Side-chain preferences of a minibinder against a DsrE family protein

The target was a DsrE family protein from Rhodospirillales, modelled with a sequence that may represent a single domain: MMRVMGITLADRSFERAHHAFVLAAGALALGREVVLFGGGLSVAALCRDWSSLDDVGLDQMFQSRGVAGFETLRSAIFELGGEVLACEAGMKASGLTQADLCPSVRICGVTTFLERTIDAQILSL

Its site was largely helical and rich in small or nonpolar residues. One stretch supplied Val22, Ala25, Gly26, Ala29 and Leu30, followed by Gly31 in a loop. Another ran from Gln63 through a loop at Gly66 to Gly69 and into a helix bearing Thr72, Leu73, Ser75, Ala76, Glu79 and Leu80.

The starting design was a 94-residue minibinder that met the site mainly through its first two helices: HNPLFRDFLKEFIKTYKESAKLGLDSEIIEDFLSLFISMLQKYQNTVQEVKAAAGDKGPEEVEAILNKKLEKLFKDERKKLQKIVEKAIKRHNQ

The two are predicted to dock like this:
């Protein structure tokens, strides 16, 4: 049995969210279970419209140099069954609701993430 | 998202899981991951190429063009995936 990979984000950094998605997509592609938790203001990376992240211009630069873009990585994560969680407190702090999120994203508290990742490999970005 | 992309992703992970039953070494695991990452880049490039060339074409015509290109892309990617599977089988049998 392979260990779950738990990934948490906390800020509005495009680059950190992008890297987290690379890790999540890669782990999922190799058959690992992934739980990705957007804490704090990082819930913006889990929205349909992610344009409020810092430095979103990097997405075009990455793609022009052959690096997979934000939407492509998110699509792979969702299609491969990644469990994507948005922090309830972060949603309240950002004035966001379920309608703002990508359809597969579940709103929950940090305790859900902690319970789902007891013995997991944890990456905090 | 595009059903051809979704179908390939599902096929990829099913194939990886079946191959992993053989006990994959790190080189084979890296081959699978390399293929996955390369495929994401190619998919993205294909979508962008079709979007950039769309001009005033209607959305149905653009989707048909995209699907034709994606069918070829994923046919090629499936061939690459099968080659990795064959390599894994050979190493298991050694």
């Amino acid at each position: 049995m392979m260990r779950v990979m738990g990934i948490t984000l906390a800020d509005r950094s495009f680059e950190r969210a992008h890297h987290a998605f690379v890790l999540a997509a890669g782990a999922l592609a190799l058959g690992r279970e992934v739980v990705l938790f957007g804490g704090g203001l990082s819930v913006a990376a889990l929205c349909r419209d992610w344009s409020s992240l810092d430095d979103v211009g990097l997405d075009q630069m990455f793609q022009s140099r052959g690096v997979a873009g934000f939407e492509t990585l998110r699509s792979a994560i969702f299609e491969l069954g990644g469990e994507v969680l948005a922090c309830e407190a972060g949603m309240k702090a950002s004035g966001l609701t379920q309608a703002d999120l990508c359809p597969s994203v579940r709103i929950c508290g940090v305790t859900t993430f902690l319970e789902r990742t007891i013995d997991a490999q944890i990456l905090s970005l | 998202h595009n059903p051809l992309f979704r179908d390939f992703l599902k096929e990829f992970i099913k194939t990886y899981k079946e191959s992993a039953k053989l006990g994959l070494d790190s080189e084979i695991i890296e081959d699978f991951l390399s293929l996955f990452i390369s495929m994401l880049q190619k998919y993205q490039n294909t979508v962008q190429e079709v979007k950039a060339a769309a001009g005033d074409k209607g959305p149905e015509e653009v989707e048909a063009i995209l699907n034709k290109k994606l069918e070829k892309l994923f046919k090629d990617e499936r061939k690459k995936l099968q080659k990795i599977v064959e390599k894994a089988i050979k190493r298991h049998n050694q």

All structures and effects on binding described here were predicted by computation, and none was measured experimentally. Each mutant was made from, and compared with, the best design so far, termed the reference.

(1) The swap I13V shortened a residue of binder helix 1 that had rested against target Gly31 and Leu80. The predicted effect was strongly positive, and the mutant became the reference. Val13 kept Leu80 and met Ala29, while binder Lys17 reached Gly31 and binder His1 loosened from Ser75. Valine may have let the helix settle more comfortably than isoleucine did.

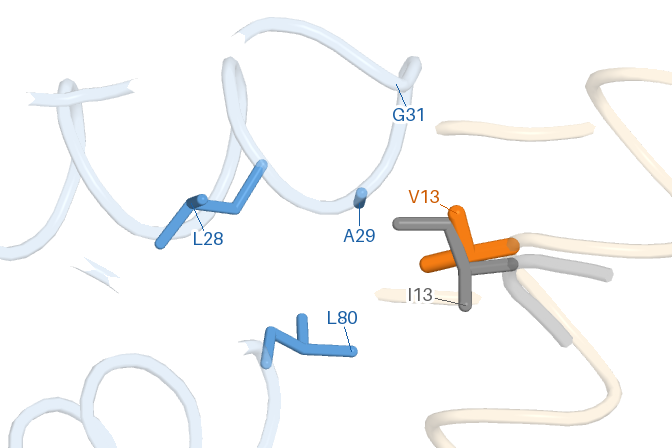
I13V beside target Ala29, Gly31 and Leu80, with the old side chain in gray, the new one in orange and target residues in blue. The close-ups each come from a single predicted structure, whose polar contacts are dashed; the discussion ignores those that don't recur across predictions.

(2) K10I and L40W were made together. Lys10 in helix 1 had only grazed target Glu79 and Leu80, whereas Leu40 in helix 2 lay against Thr72. The mutant ranked far lower and was dropped. It could not be placed reliably on the target. Crowding by the large tryptophan ring was plausible, but this pair alone could not separate the swaps.

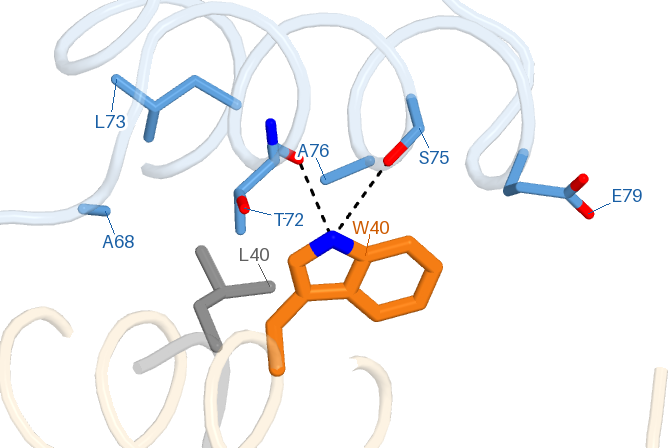
L40W among target Ala68, Thr72, Leu73 and Ala76.

(3) S19N altered a helix 1 serine with no persistent target contact. The swap was predicted to be neutral and was not kept. Asn19 also stayed clear of the target, so the exchange of small polar residues probably had little to act on.

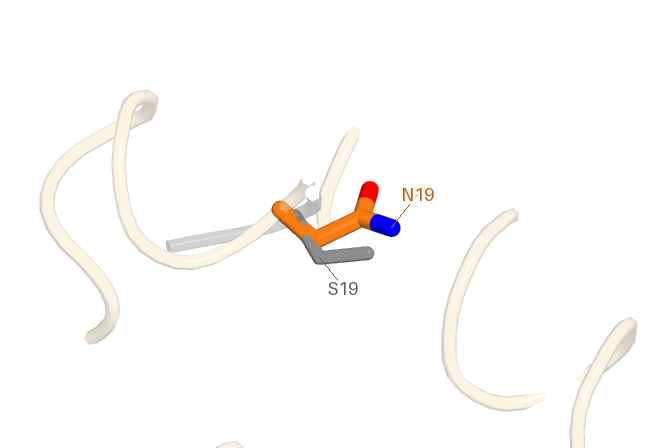
S19N, with no target residue near enough to be drawn.

(4) H1Q was combined with K10I. Binder His1, in the terminal loop, had brushed target Ser75 and Glu79, and Lys10 had brushed Glu79 and Leu80. The ranking hardly moved, and the reference stood. Gln1 leaned on Glu79, while Ile10 only skimmed Leu80. Tolerance of K10I here pointed to L40W as the likelier problem in mutant 2.

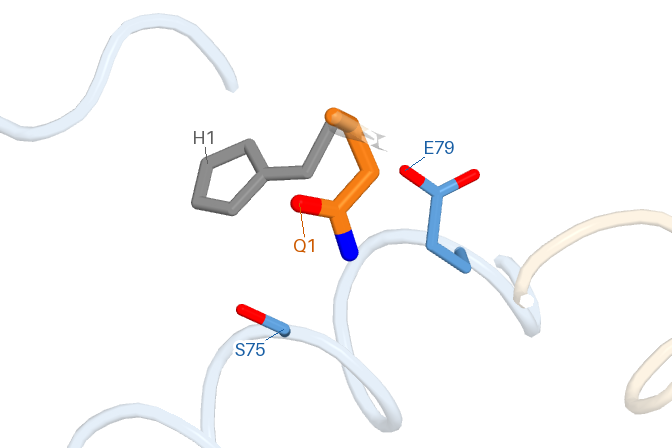
H1Q next to target Ser75 and Glu79.

(5) Q41V replaced a helix 2 glutamine that had touched target Gly66 and hydrogen-bonded to its backbone. The calculation favored this mutant, which became the reference. Val41 gave up the hydrogen bond and lay along Gly66, Val67 and Ala68. A compact nonpolar group probably suited this loop better than a flexible amide, which is costly to immobilize and strip of water.

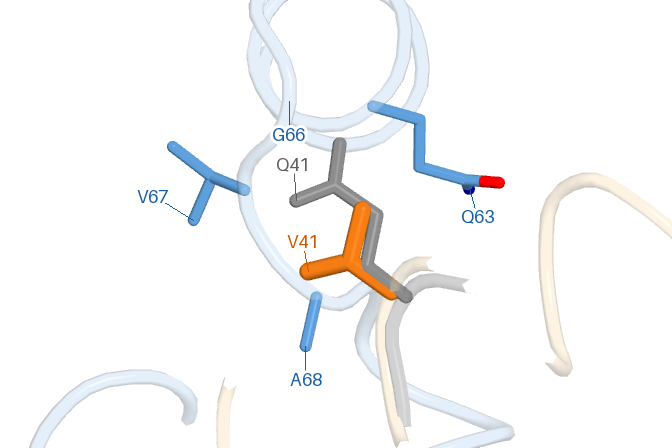
Q41V with target Gln63, Gly66, Val67 and Ala68.

(6) L40W was made alone, enlarging the binder leucine that rested on target Thr72. It was predicted to be strongly deleterious and was discarded. No dependable binding arrangement emerged. Tryptophan was thus sufficient for the damage, perhaps because its rigid ring did not fit between helix 2 and the target.

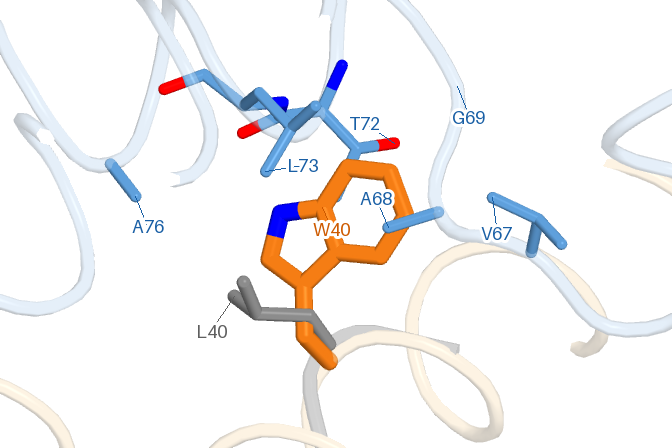
L40W laid onto the earlier design's pose, near target Ala68, Thr72, Leu73 and Ala76.

(7) H1S and I37F were introduced together. In the current reference, binder His1 hydrogen-bonded to target Glu79, and Ile37 in helix 2 had no lasting contact. The pair was predicted to be beneficial, and both swaps were carried forward. Ser1 kept the hydrogen bond and sat against Glu79, while Phe37 reached Val22, Gly26 and Leu73. Binder Ile29 also gained target Leu30, and binder Leu40 gained Ala68. The aromatic ring plausibly filled space over Gly26, which has no side chain, although neither swap was tested alone.

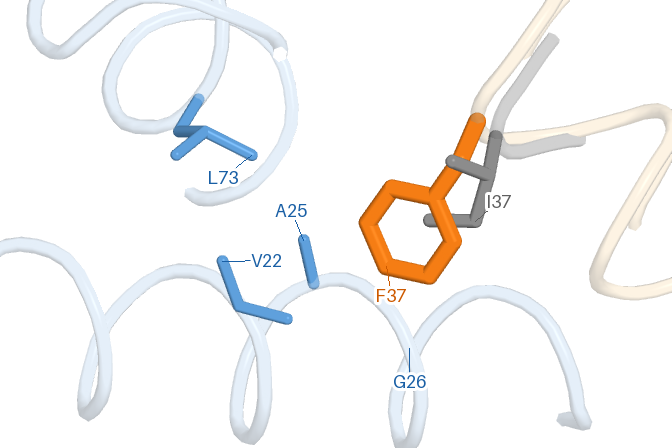
I37F facing target Val22, Ala25, Gly26 and Leu73.

(8) V13L was paired with Y43T. Binder Val13 had contacted target Ala29 and Leu80, and Tyr43 in helix 2 had just reached Thr72. The predicted effect was negligible, and neither swap was kept. Leu13 retained only Leu80, and Thr43 made no regular contact. Binder Lys17 lost Gly31 and binder Phe37 lost Leu73, suggesting that these contacts were dispensable.

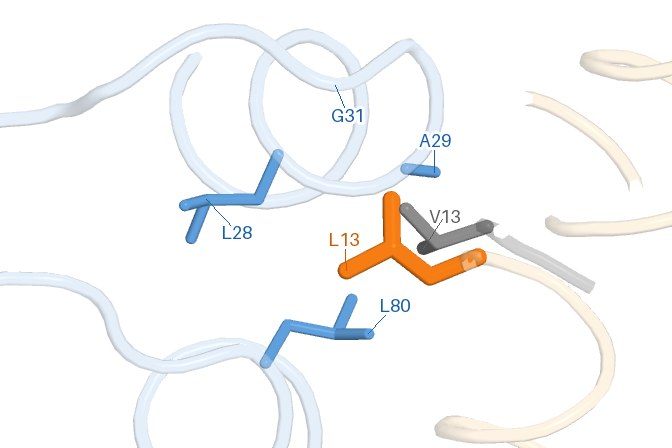
V13L near target Leu28, Ala29, Gly31 and Leu80.

(9) V13M put a longer, unbranched chain in place of the valine lying against target Ala29 and Leu80. The mutant ranked about level with the reference, which was retained. Met13 held Leu80 alone, and binder Phe5, Ile29 and Phe37 lost target Ala76, Leu30 and Leu73, respectively. Since leucine and methionine were tolerated, neither small size nor the Ala29 contact readily explained valine's earlier advantage. Isoleucine's particular shape may have been awkward, though the surrounding design had also changed.

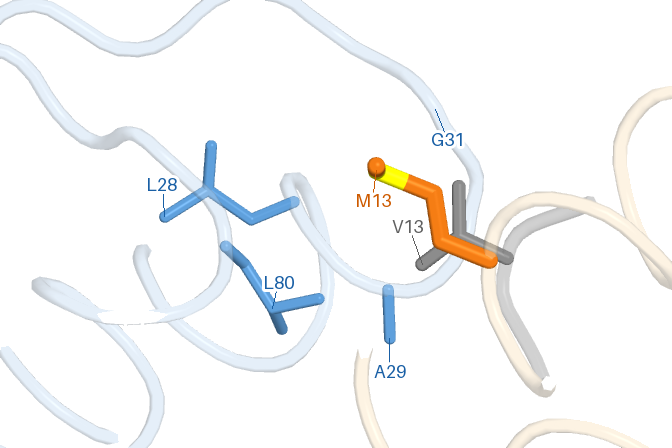
V13M alongside target Ala29, Gly31 and Leu80.

(10) V41A trimmed the binder valine that lay along target Gly66, Val67 and Ala68. The calculation showed no clear preference, so valine stayed. Ala41 made only glancing contact with Gly66 and Ala68. The gain in mutant 5 may therefore have owed more to removing glutamine than to valine's packing.

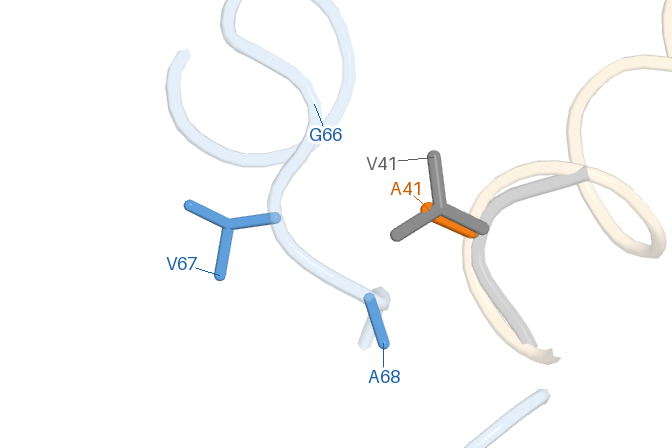
V41A at the target loop of Gly66, Val67 and Ala68.

(11) L24V shortened a binder loop residue that had no consistent contact with the target. It was predicted to be neutral and was not adopted. Val24 likewise remained outside the interface, which probably accounted for the indifference.

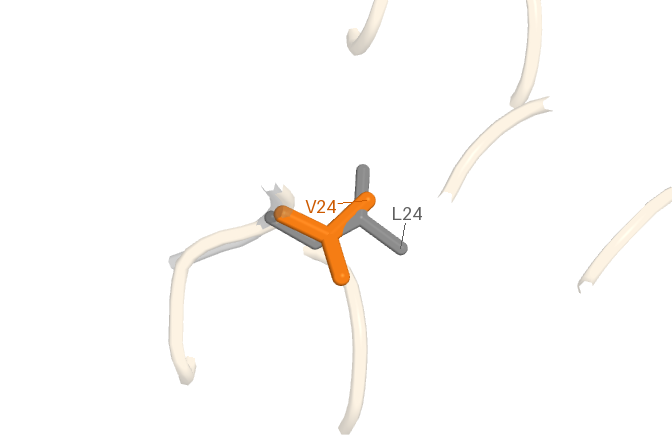
L24V, with no target residue within drawing distance.

(12) L40W was applied to the current reference, in which binder Leu40 nestled against target Ala68, Thr72 and Ala76. The calculation strongly disfavored it, and leucine was retained. This time Trp40 could be placed, touching Thr72 and Ala76 but not Ala68. In helix 1, Phe5 lost target Ser75 and Ala76, and Leu9 lost Leu80. The bulky ring appeared to act as a wedge, disturbing even the neighboring binder helix.

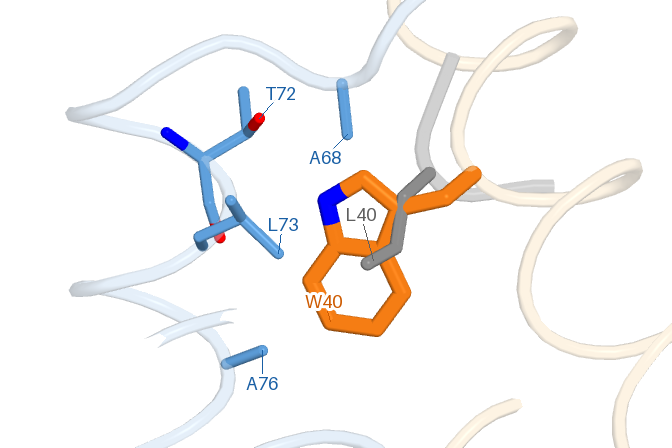
L40W with target Ala68, Thr72, Leu73 and Ala76.

(13) Q48N shortened the helix 2 amide that hydrogen-bonded to target Gln63. The ranking was essentially unchanged, and the reference remained. Asn48 preserved the bond, suggesting that either amide could serve. Elsewhere, binder Arg6 formed a salt bridge with target Glu79, while binder Phe37 and Leu40 lost Leu73 and Ala68, respectively.

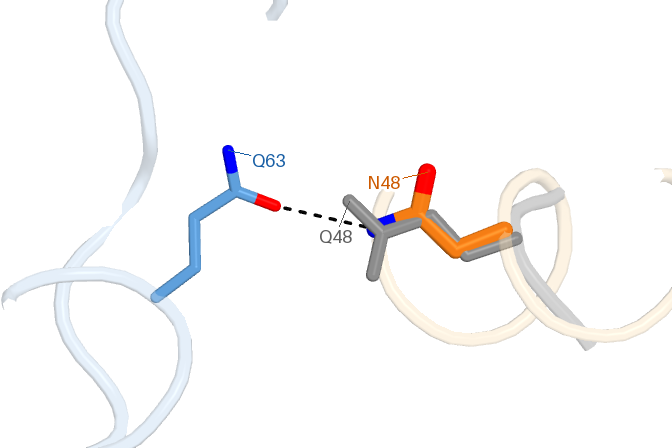
Q48N opposite target Gln63.

(14) V41A and Q48N were combined, altering both the valine on target Gly66 to Ala68 and the glutamine bonded to Gln63. The joint effect was predicted to be neutral, and the mutant was set aside. Ala41 lightly brushed Gly66 and Ala68, and Asn48 still bonded to Gln63. Each behaved as it had alone, so this part of helix 2 seemed to accept shorter side chains.

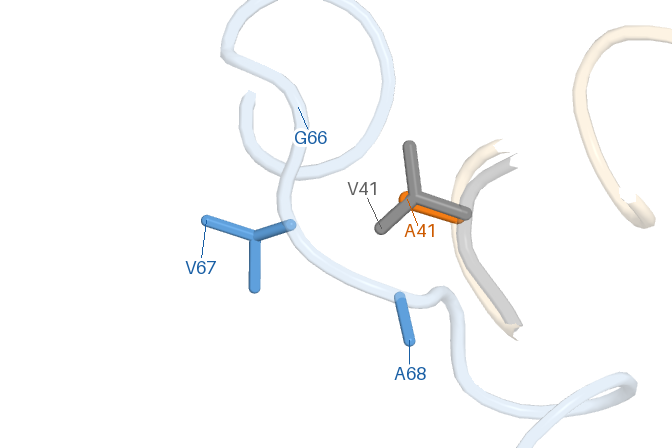
V41A beside target Gly66, Val67 and Ala68.

(15) L33A cut back a helix 2 leucine that covered target Gly26 and Leu30. The mutant ranked about the same and was not carried forward. Ala33 no longer engaged the target, and binder Ile29, Phe37 and Leu40 lost Leu30, Leu73 and Ala76, respectively. The contacts did not explain why these losses cost so little.

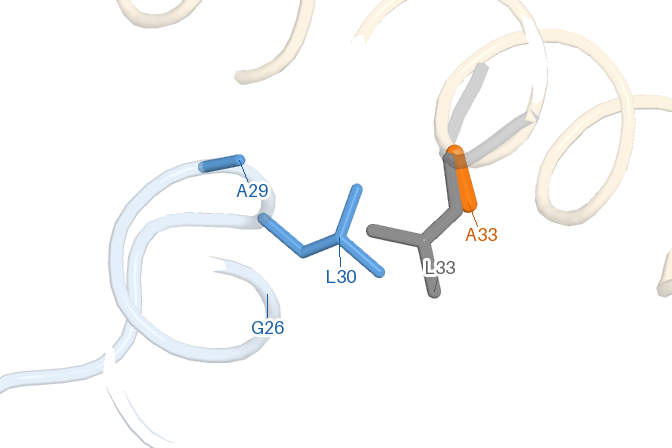
L33A near target Gly26, Ala29 and Leu30.

(16) R6K exchanged the helix 1 arginine lying against target Glu79 for another basic residue. No appreciable effect was predicted, and arginine stayed. Lys6 made the same contact, presumably because it too offered a long, positively charged chain beside the acidic glutamate.

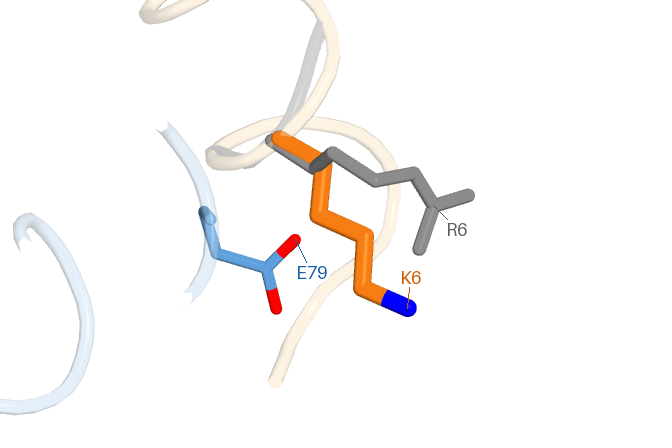
R6K next to target Glu79.

(17) L9W enlarged a helix 1 leucine seated among target Ala76, Glu79 and Leu80. The predicted effect was strongly negative, and the swap was rejected. Trp9 kept only Leu80. Although binder Phe5 gained Glu79, binder Val13 lost Leu80 and Phe37 lost Leu73. The ring was probably too large for the space over Ala76 and displaced nearby packing.

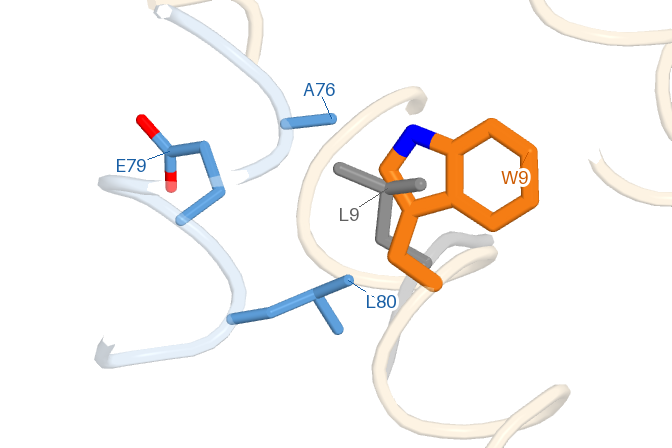
L9W among target Ala76, Glu79 and Leu80.

(18) Y43S removed the helix 2 aromatic ring that had marginal contact with target Thr72. The swap was predicted to be neutral and was not kept. Ser43 did not engage the target, and binder Leu40 lost Ala68. As with threonine in mutant 8, the result suggested that this tyrosine contributed little to the interface.

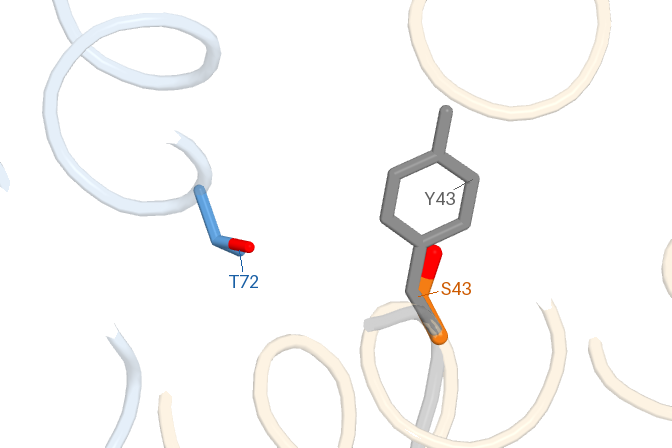
Y43S beside target Thr72.

The best design overall was mutant 7, which carried H1S, I13V, I37F and Q41V. It ranked far higher than the starting design, and its interface was predicted with confidence. Its sequence was: SNPLFRDFLKEFVKTYKESAKLGLDSEIIEDFLSLFFSMLVKYQNTVQEVKAAAGDKGPEEVEAILNKKLEKLFKDERKKLQKIVEKAIKRHNQ

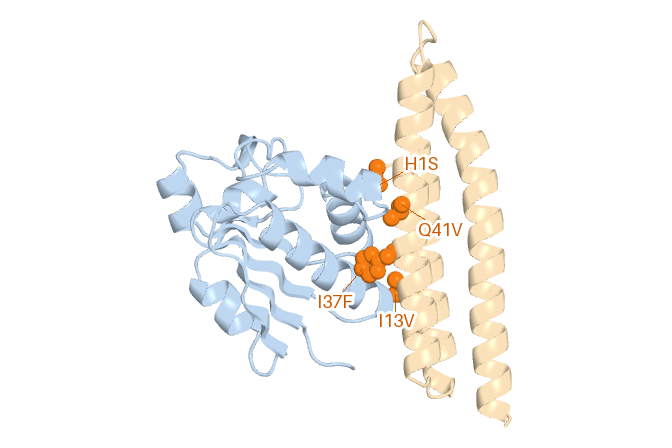
The whole final complex, with the target in pale blue, the binder in pale orange and side chains that differ from the start as orange spheres.

Taken together, the predictions favored a closely fitted nonpolar face across both contacting binder helices. Leucine suited binder positions 9 and 40, on either side of target Ala76. At position 13, near target Leu80, valine was preferred to isoleucine, with leucine and methionine tolerated. Position 41 called for a small nonpolar residue, valine or alanine, against the target loop. Phenylalanine at 37, over target Gly26, was favored in company with serine at 1. Binder Phe5, Phe12, Tyr16 and Phe36 added aromatic packing, and Gln44 hydrogen-bonded to target Thr72 and the backbone of Val67 and Gly69, but these positions were never varied.

At the margins, the calculation accepted either arginine or lysine at binder position 6 and either amide at 48, and it was indifferent to the swaps at 19, 24, 33 and 43. The choices it argued against were isoleucine at 13, glutamine at 41 and, above all, tryptophan at 9 or 40, where the target helix appeared to leave little room for added bulk.